# Designing a minibinder against a MoaD/ThiS family protein

The target was a MoaD/ThiS family protein from *Thermogladius calderae*.

Target sequence: MRVRVFFVGEAASIFGRRFVDVEFDEEEVELRRLVEKLREFESYRRLEERLNLVWFLVGDLQAAPTTRLRDGDVVTVMPPLYEGG

Starting minibinder: QRDRARRRYRFVQPLRVRDGDGEYEDPLVVTPRMTLARARRALRRARALLERVAALTGLPPSTVAAVPAPDVPDGIALLSPDGRPSYLLAVVRV

Co-folded model of the target and the binder:
Amino acid sequence: MRVRVFFVGEAASIFGRRFVDVEFDEEEVELRRLVEKLREFESYRRLEERLNLVWFLVGDLQAAPTTRLRDGDVVTVMPPLYEGG
Amino acid sequence: QRDRARRRYRFVQPLRVRDGDGEYEDPLVVTPRMTLARARRALRRARALLERVAALTGLPPSTVAAVPAPDVPDGIALLSPDGRPSYLLAVVRV
Repeated sequence: MRVRVFFVGEAASIFGRRFVDVEFDEEEVELRRLVEKLREFESYRRLEERLNLVWFLVGDLQAAPTTRLRDGDVVTVMPPLYEGG
Repeated sequence: QRDRARRRYRFVQPLRVRDGDGEYEDPLVVTPRMTLARARRALRRARALLERVAALTGLPPSTVAAVPAPDVPDGIALLSPDGRPSYLLAVVRV
């Protein structure tokens, strides 16, 4: 399976790309598996260090570590929404 | 310009969360108290980010709408295709 991971706002600026595609051998994985894969990118580790909290959306819903991902799902990495400046 | 008493607002983020087979509301993210002006600035930033998400997921910009809350008229939500808010940011008076 493959999922596309978009980065928005400050997350995109720090990561340096608008999206990456992540592939898995399984047909369905939990979000925690995607996060482990993303941490293989040095730029993603830098993003986690720079932002105090990042949020994940799958489609239009916030995701938890146990949220299931399937082929073609769109995942969005969000910076904190409540920081005003 | 009554500054001391004007820090009576908090940002609140009660979201629907997709988890396994269902949905649930995650615990609220609650900010320190702030002025209404600062809270409104945070809402404008949040709106811009949510409009970006709508564009990335193929949803029209009208999907990001202000959602009236009983105590907070300036809440902002990203609506799912069924018209239900999936992402809500609200300013509450405390």

Every structure and outcome here was predicted by a model, and none has been checked by experiment.

## The binder's loops and the surface around target L57

We began with P27L+P73V, replacing two binder loop prolines that had no stable contact with the target. This design came out behind the starting one in the prediction. It could not be placed on the target with confidence. Proline restricts the backbone, so one or both may have helped shape the binder.

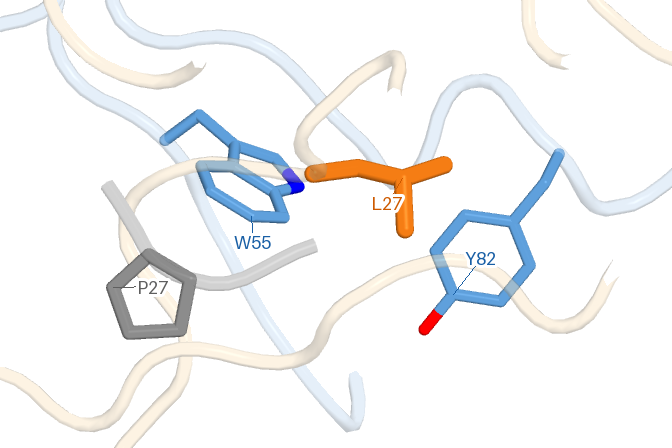
P27L, laid onto the earlier pose near target W55 and Y82, with the old side chain gray, the new one orange and target residues blue. Only one of the repeated predictions is pictured each time, with dashes for its possible hydrogen bonds; a bond that most other predictions lack is treated as absent in the text.

Next came D26P+T57A+Y87W. In the binder, loop residue D26 grazed target Q62, T57 in the first helix rested on target G59, and strand residue Y87 lay against target L57 and L81. The prediction put this design ahead, and it became the incumbent, the design to beat and build on. P26 made no lasting contact, but A57 touched target V74 as well as G59. W87 kept the leucines, reached target W55 and hydrogen-bonded to the backbone of target D60. Tryptophan's broad ring and NH group plausibly suited this largely hydrophobic patch, though the credit could not be divided among the replacements.

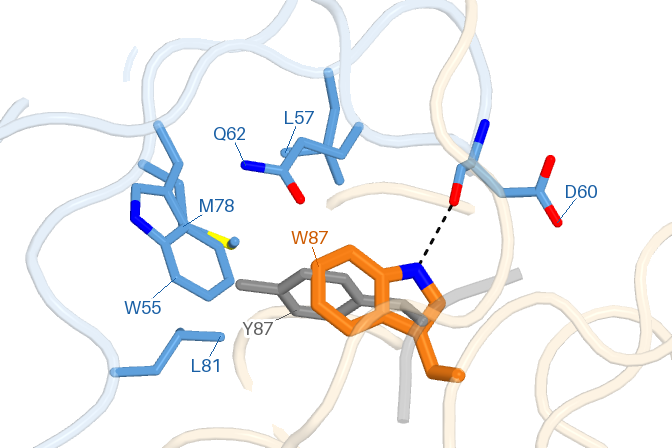
Y87W among target W55, L57, D60, Q62, M78 and L81.

## Around target Y82 and E83

F11I changed a binder loop residue that leaned on target Y82. It came out far behind the incumbent. I11 had no stable partner, and although contacts appeared elsewhere, the binder's R16–R18 stretch lost several with target L61 and Q62, including a backbone hydrogen bond. A short, branched side chain probably could not replace the ring against tyrosine.

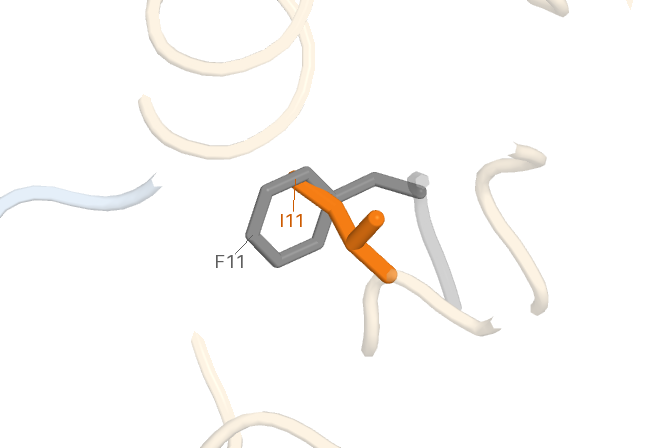
F11I, with the old binder laid onto the new pose and no target residue near enough to draw.

With M34K, we turned to a binder loop methionine that only brushed target E83. The prediction placed it behind. Yet K34 now lay against E83 and hydrogen-bonded to its backbone, so the contacts did not explain the loss.

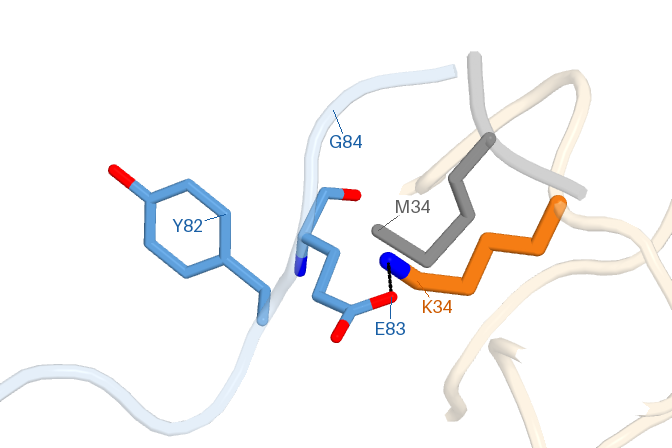
M34K beside target Y82, E83 and G84.

## The binder's first helix and nearby loops

L50Y+R52F put two aromatic rings on the helix. Binder L50 had touched target M78, while binder R52 lay on target V8, near the like charge of target R18. This design finished far behind, and the model found no reliable binding arrangement. The rings may have been too bulky here, outweighing any relief from charge repulsion.

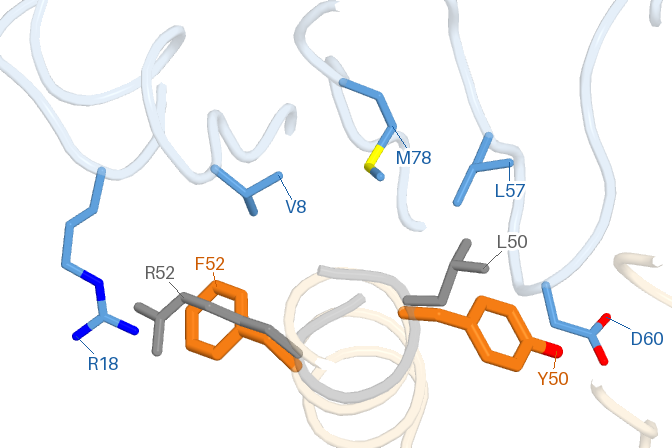
R52F and L50Y with target V8, R18, L57, D60 and M78.

Along the same helix, V53P replaced a valine seated against target L57 and T76. It too fell far behind, without a trustworthy pose. Proline lacks the backbone NH that a helix needs for hydrogen bonding, so it probably distorted this one.

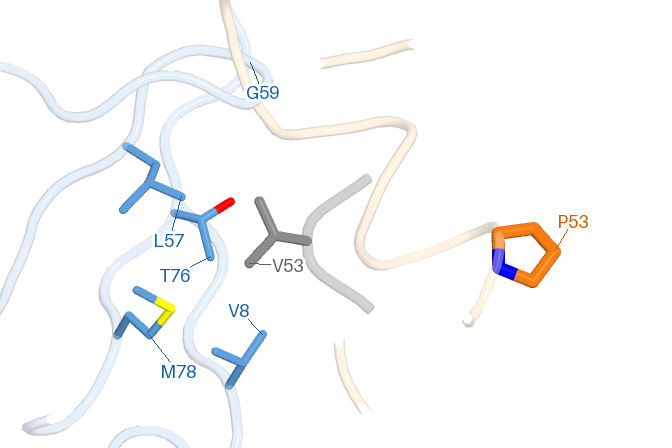
V53P, laid onto the earlier pose by target V8, L57, G59, T76 and M78.

Then came R6V+R16A+A57S. Binder loop residue R6 had no regular partner, R16 lay along target L61, and A57 sat on target G59 and V74. The prediction left this design far behind. Neither V6 nor A16 held a contact, and S57 traded target V74 for a hydrogen bond to the G59 backbone. Binder V17, D19 and D21 also lost interactions with target Q62, T66 and R68, respectively. Shortening R16 may have loosened that whole stretch, although the serine could have contributed.

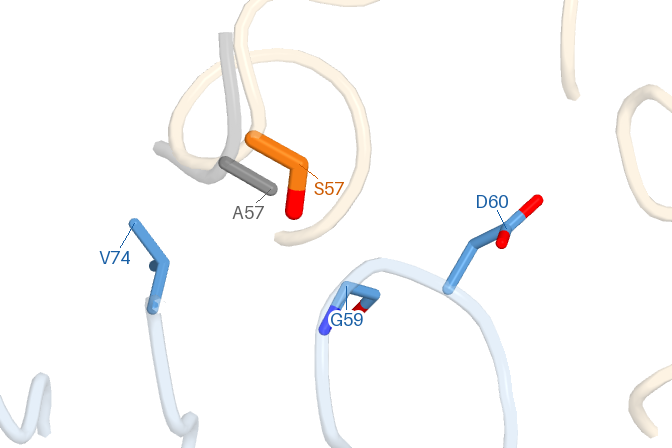
A57S next to target G59, D60 and V74.

R38H replaced a binder helix arginine that formed a salt bridge with target E83. The design came out behind. H38 scarcely reached the glutamate, and contacts gained elsewhere with target L81 and Q62 did not compensate. Histidine, shorter and mostly uncharged, was presumably a poorer partner for the acid.

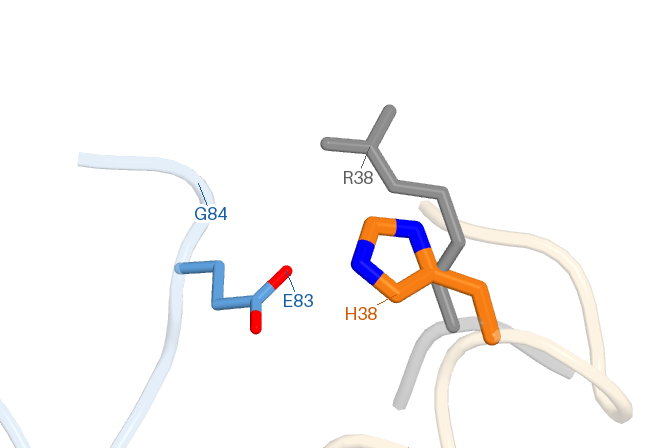
R38H near target E83 and G84.

R10L+V53A paired a binder loop position lacking steady contact with the helix valine on target L57 and T76. This design came out far ahead and took over as the incumbent. L10 stayed off the target, A53 retained only T76, and binder W87 added a contact with target Q62. Alanine is small and, unlike proline, favors helices, so it may have helped the helix settle. L10 could also have helped within the binder; neither replacement was tried alone.

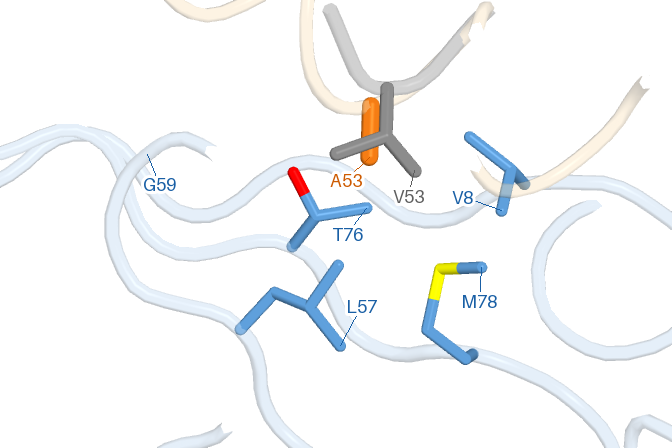
V53A facing target V8, L57, G59, T76 and M78.

## The binder's strands and the region of target G59–R68

I76V trimmed a binder strand residue with no persistent target contact. The prediction moved it ahead, making it the new incumbent. V76 did not engage the target either, so contacts offered no explanation; perhaps it fitted better within the binder's fold.

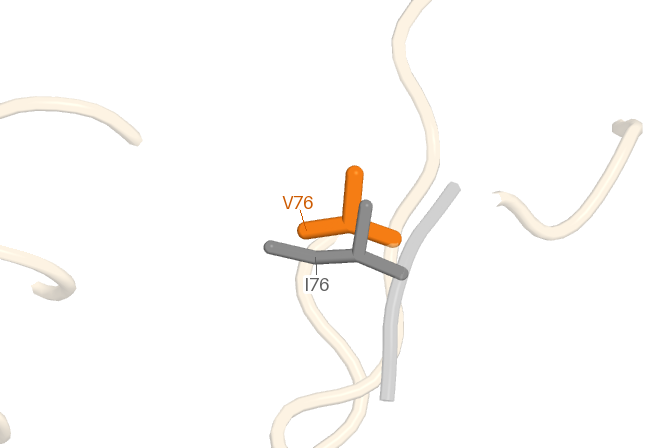
I76V, with no target residue close enough to draw.

We next saw V17H+R45K+L59I. Binder strand residue V17 lay across target Q62, A63 and A64, helix residue R45 hydrogen-bonded to the target P80 backbone, and loop residue L59 covered target G59 and D60. The design landed far behind. The pose shifted, H17 merely skimmed target L61, and K45 and I59 had no stable partners. Binder R18 also lost its backbone hydrogen bond to target T67, and binder L49 left target L81. Any of the replacements could have unseated the binder.

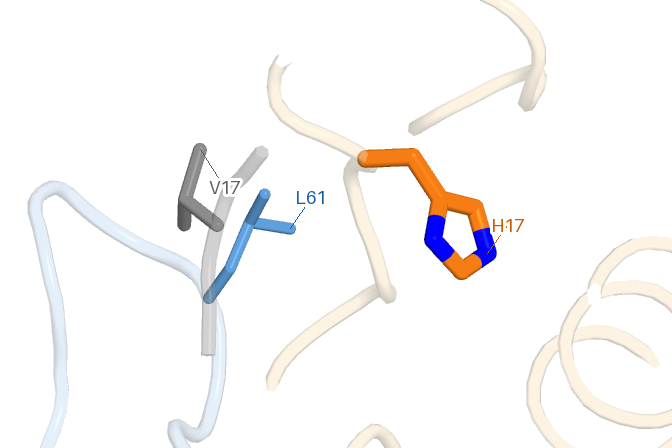
V17H near target L61, with the old binder laid onto the new pose.

A57F+W87M enlarged the binder alanine on target G59 and V74 and removed the tryptophan spanning target W55, L57, D60, Q62 and L81. In the prediction, it trailed far behind. F57 added target D60, but M87 kept only W55, and binder A53 came away from target T76. Methionine likely could not cover the same surface, while phenylalanine may have pushed the helix outward.

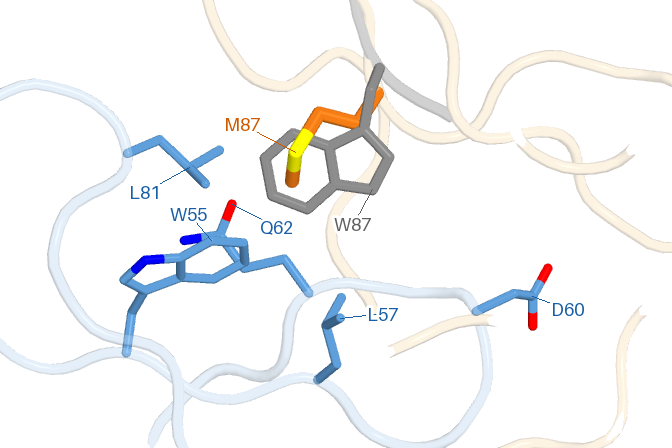
W87M among target W55, L57, D60, Q62 and L81.

R52H+L59Q changed the binder arginine on target V8, near target R18, and the leucine on target G59 and D60. This one came out behind. H52 kept V8 without the charge repulsion, while Q59 kept only D60. Losing leucine's fit over the glycine may have mattered, and removing the repulsion was not enough to put the pair ahead.

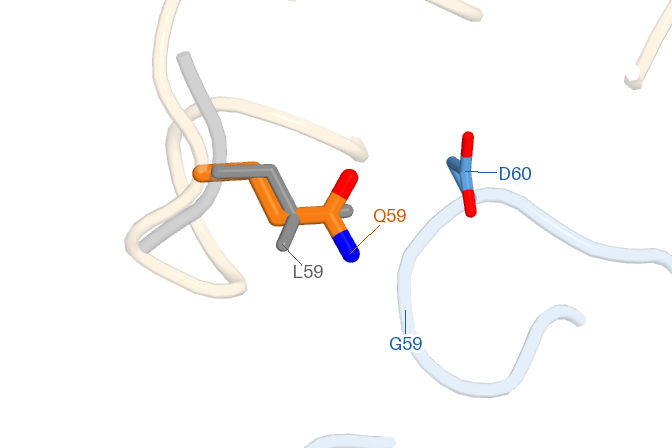
L59Q beside target G59 and D60.

In G20N+R38V+R52V, binder loop residue G20 had lightly touched target T66, T67 and R68. Binder R38 no longer had a steady contact in this incumbent, and R52 still lay on target V8. The prediction set the design far behind. N20 made hydrogen bonds to target E30, R68 and the T66 backbone, V38 had no partner, and V52 kept V8. However, binder V12 lost target L81, and binder A53 lost target T76. Valine is a poor helix former, so the valines may have cost more than the new bonds returned.

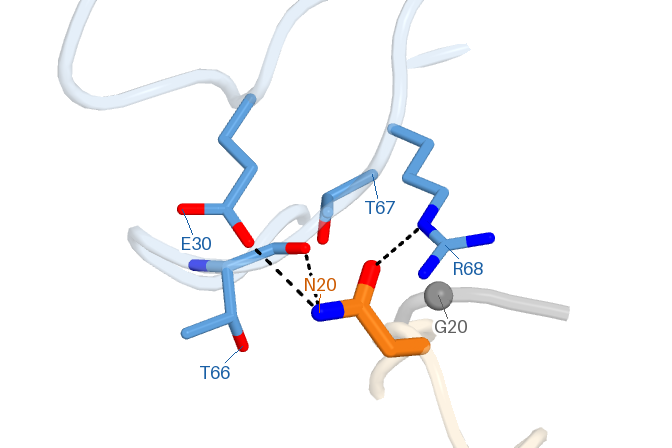
G20N with target E30, T66, T67 and R68.

A57T+W87F again changed the binder alanine on target G59 and V74, together with the tryptophan over the patch around target L57. It came out far behind, with no dependable placement. Phenylalanine is smaller than tryptophan and cannot donate its hydrogen bond, and threonine may have crowded the helix. The starting design had tolerated T57, though, so threonine alone was not an obvious culprit.

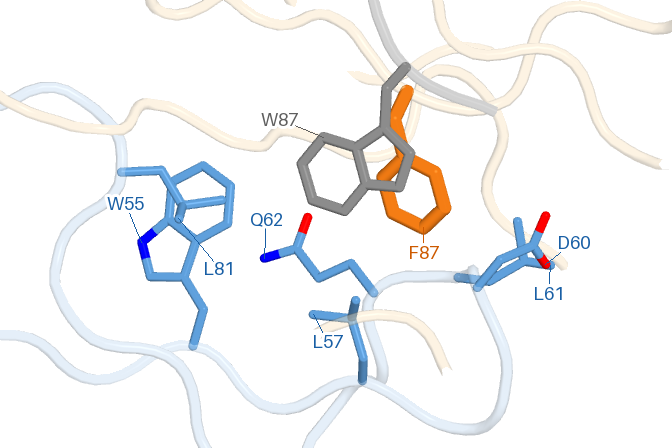
W87F, laid onto the earlier pose among target W55, L57, D60, L61, Q62 and L81.

## Around target F6 and W55

R16K+L50F+L56K replaced binder R16 on target L61, L50 at the fringe of target L57, M78 and L81, and helix residue L56 on target F6. The design fell far behind, and its pose was uncertain. A charge against target F6 seemed a poor match, but both other positions had also been changed in earlier losing designs, so blame remained open.

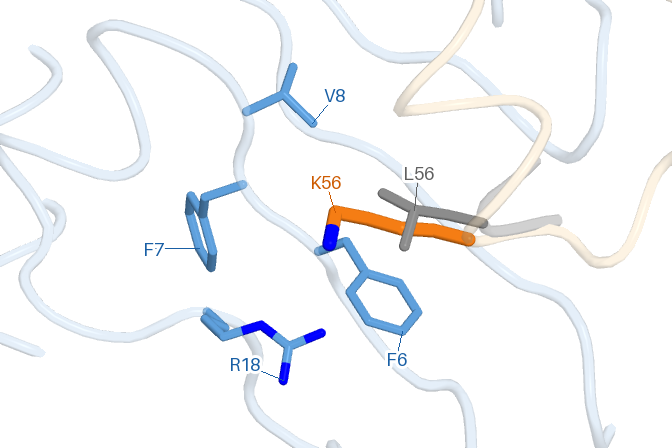
L56K near target F6, F7, V8 and R18.

P14K replaced a binder strand proline resting on target W55 and Q62. The prediction put it behind. K14 held no steady contact, binder W87 lost target W55, and binder S80 lost its hydrogen bond to target D60, although neighboring residues gained contacts. Proline's compact ring probably fitted against tryptophan better than a flexible, charged chain did.

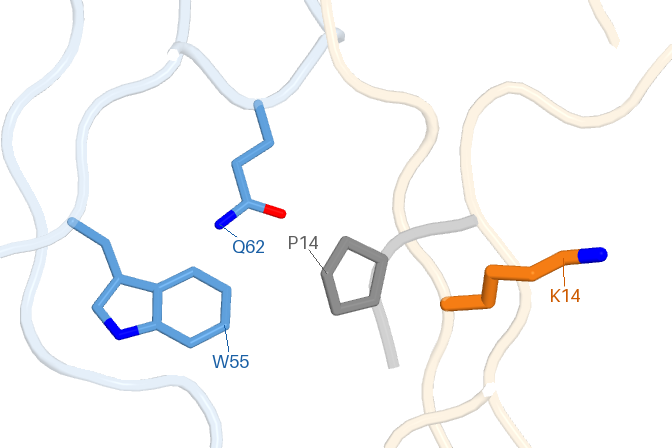
P14K beside target W55 and Q62.

## What this target wants from a binder

The best design carried R10L+D26P+V53A+T57A+I76V+Y87W. It came out far ahead of the start in the prediction, with a confidently modelled interface.

Final sequence: QRDRARRRYLFVQPLRVRDGDGEYEPPLVVTPRMTLARARRALRRARALLERAAALAGLPPSTVAAVPAPDVPDGVALLSPDGRPSWLLAVVRV

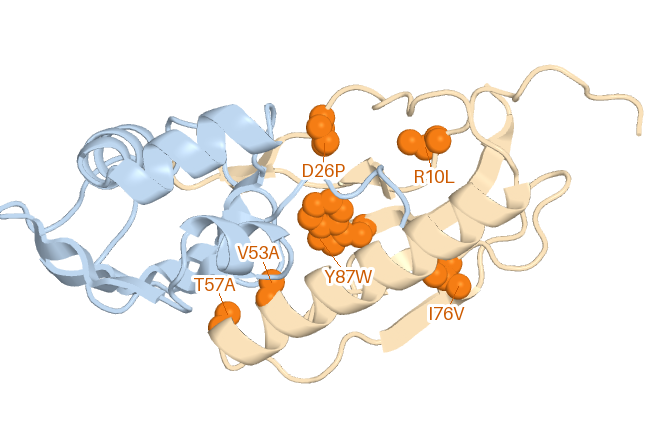
The whole final complex, with the target pale blue, the binder pale orange and side chains that differ from the start as orange spheres.

The predictions favored broad nonpolar coverage of target W55, L57 and L81, centered on binder W87 with its hydrogen bond to the target D60 backbone. Alongside it, they favored a ring at binder 11 against target Y82 and proline at binder 14 against target W55, both supported by single replacements.

On the binder's helix, the favored design had alanines at 53 and 57 facing target T76, G59 and V74, although neither was tested alone. Binder L49 covered target V8, P79 and L81, L56 met target F6, and L59, just beyond the helix, lay over target G59 and D60. Binder R45 reached the target P80 backbone, and R52 stayed despite the neighboring positive charge.

The modelled interface also rested on binder R16–D19. R16 lay on target L61, and compact, nonpolar V17 on target Q62–A64. Binder R18, never varied, paired its backbone with target Q62 and A64 and formed a salt bridge with target D73, while D19 hydrogen-bonded to target T66.

The predictions disfavored proline within the helix, and combinations that put aromatic rings on its contact face, shrank W87 or removed both P27 and P73. Finally, extra hydrogen bonds did not guarantee progress, whereas a small change away from the interface, I76V, came out ahead.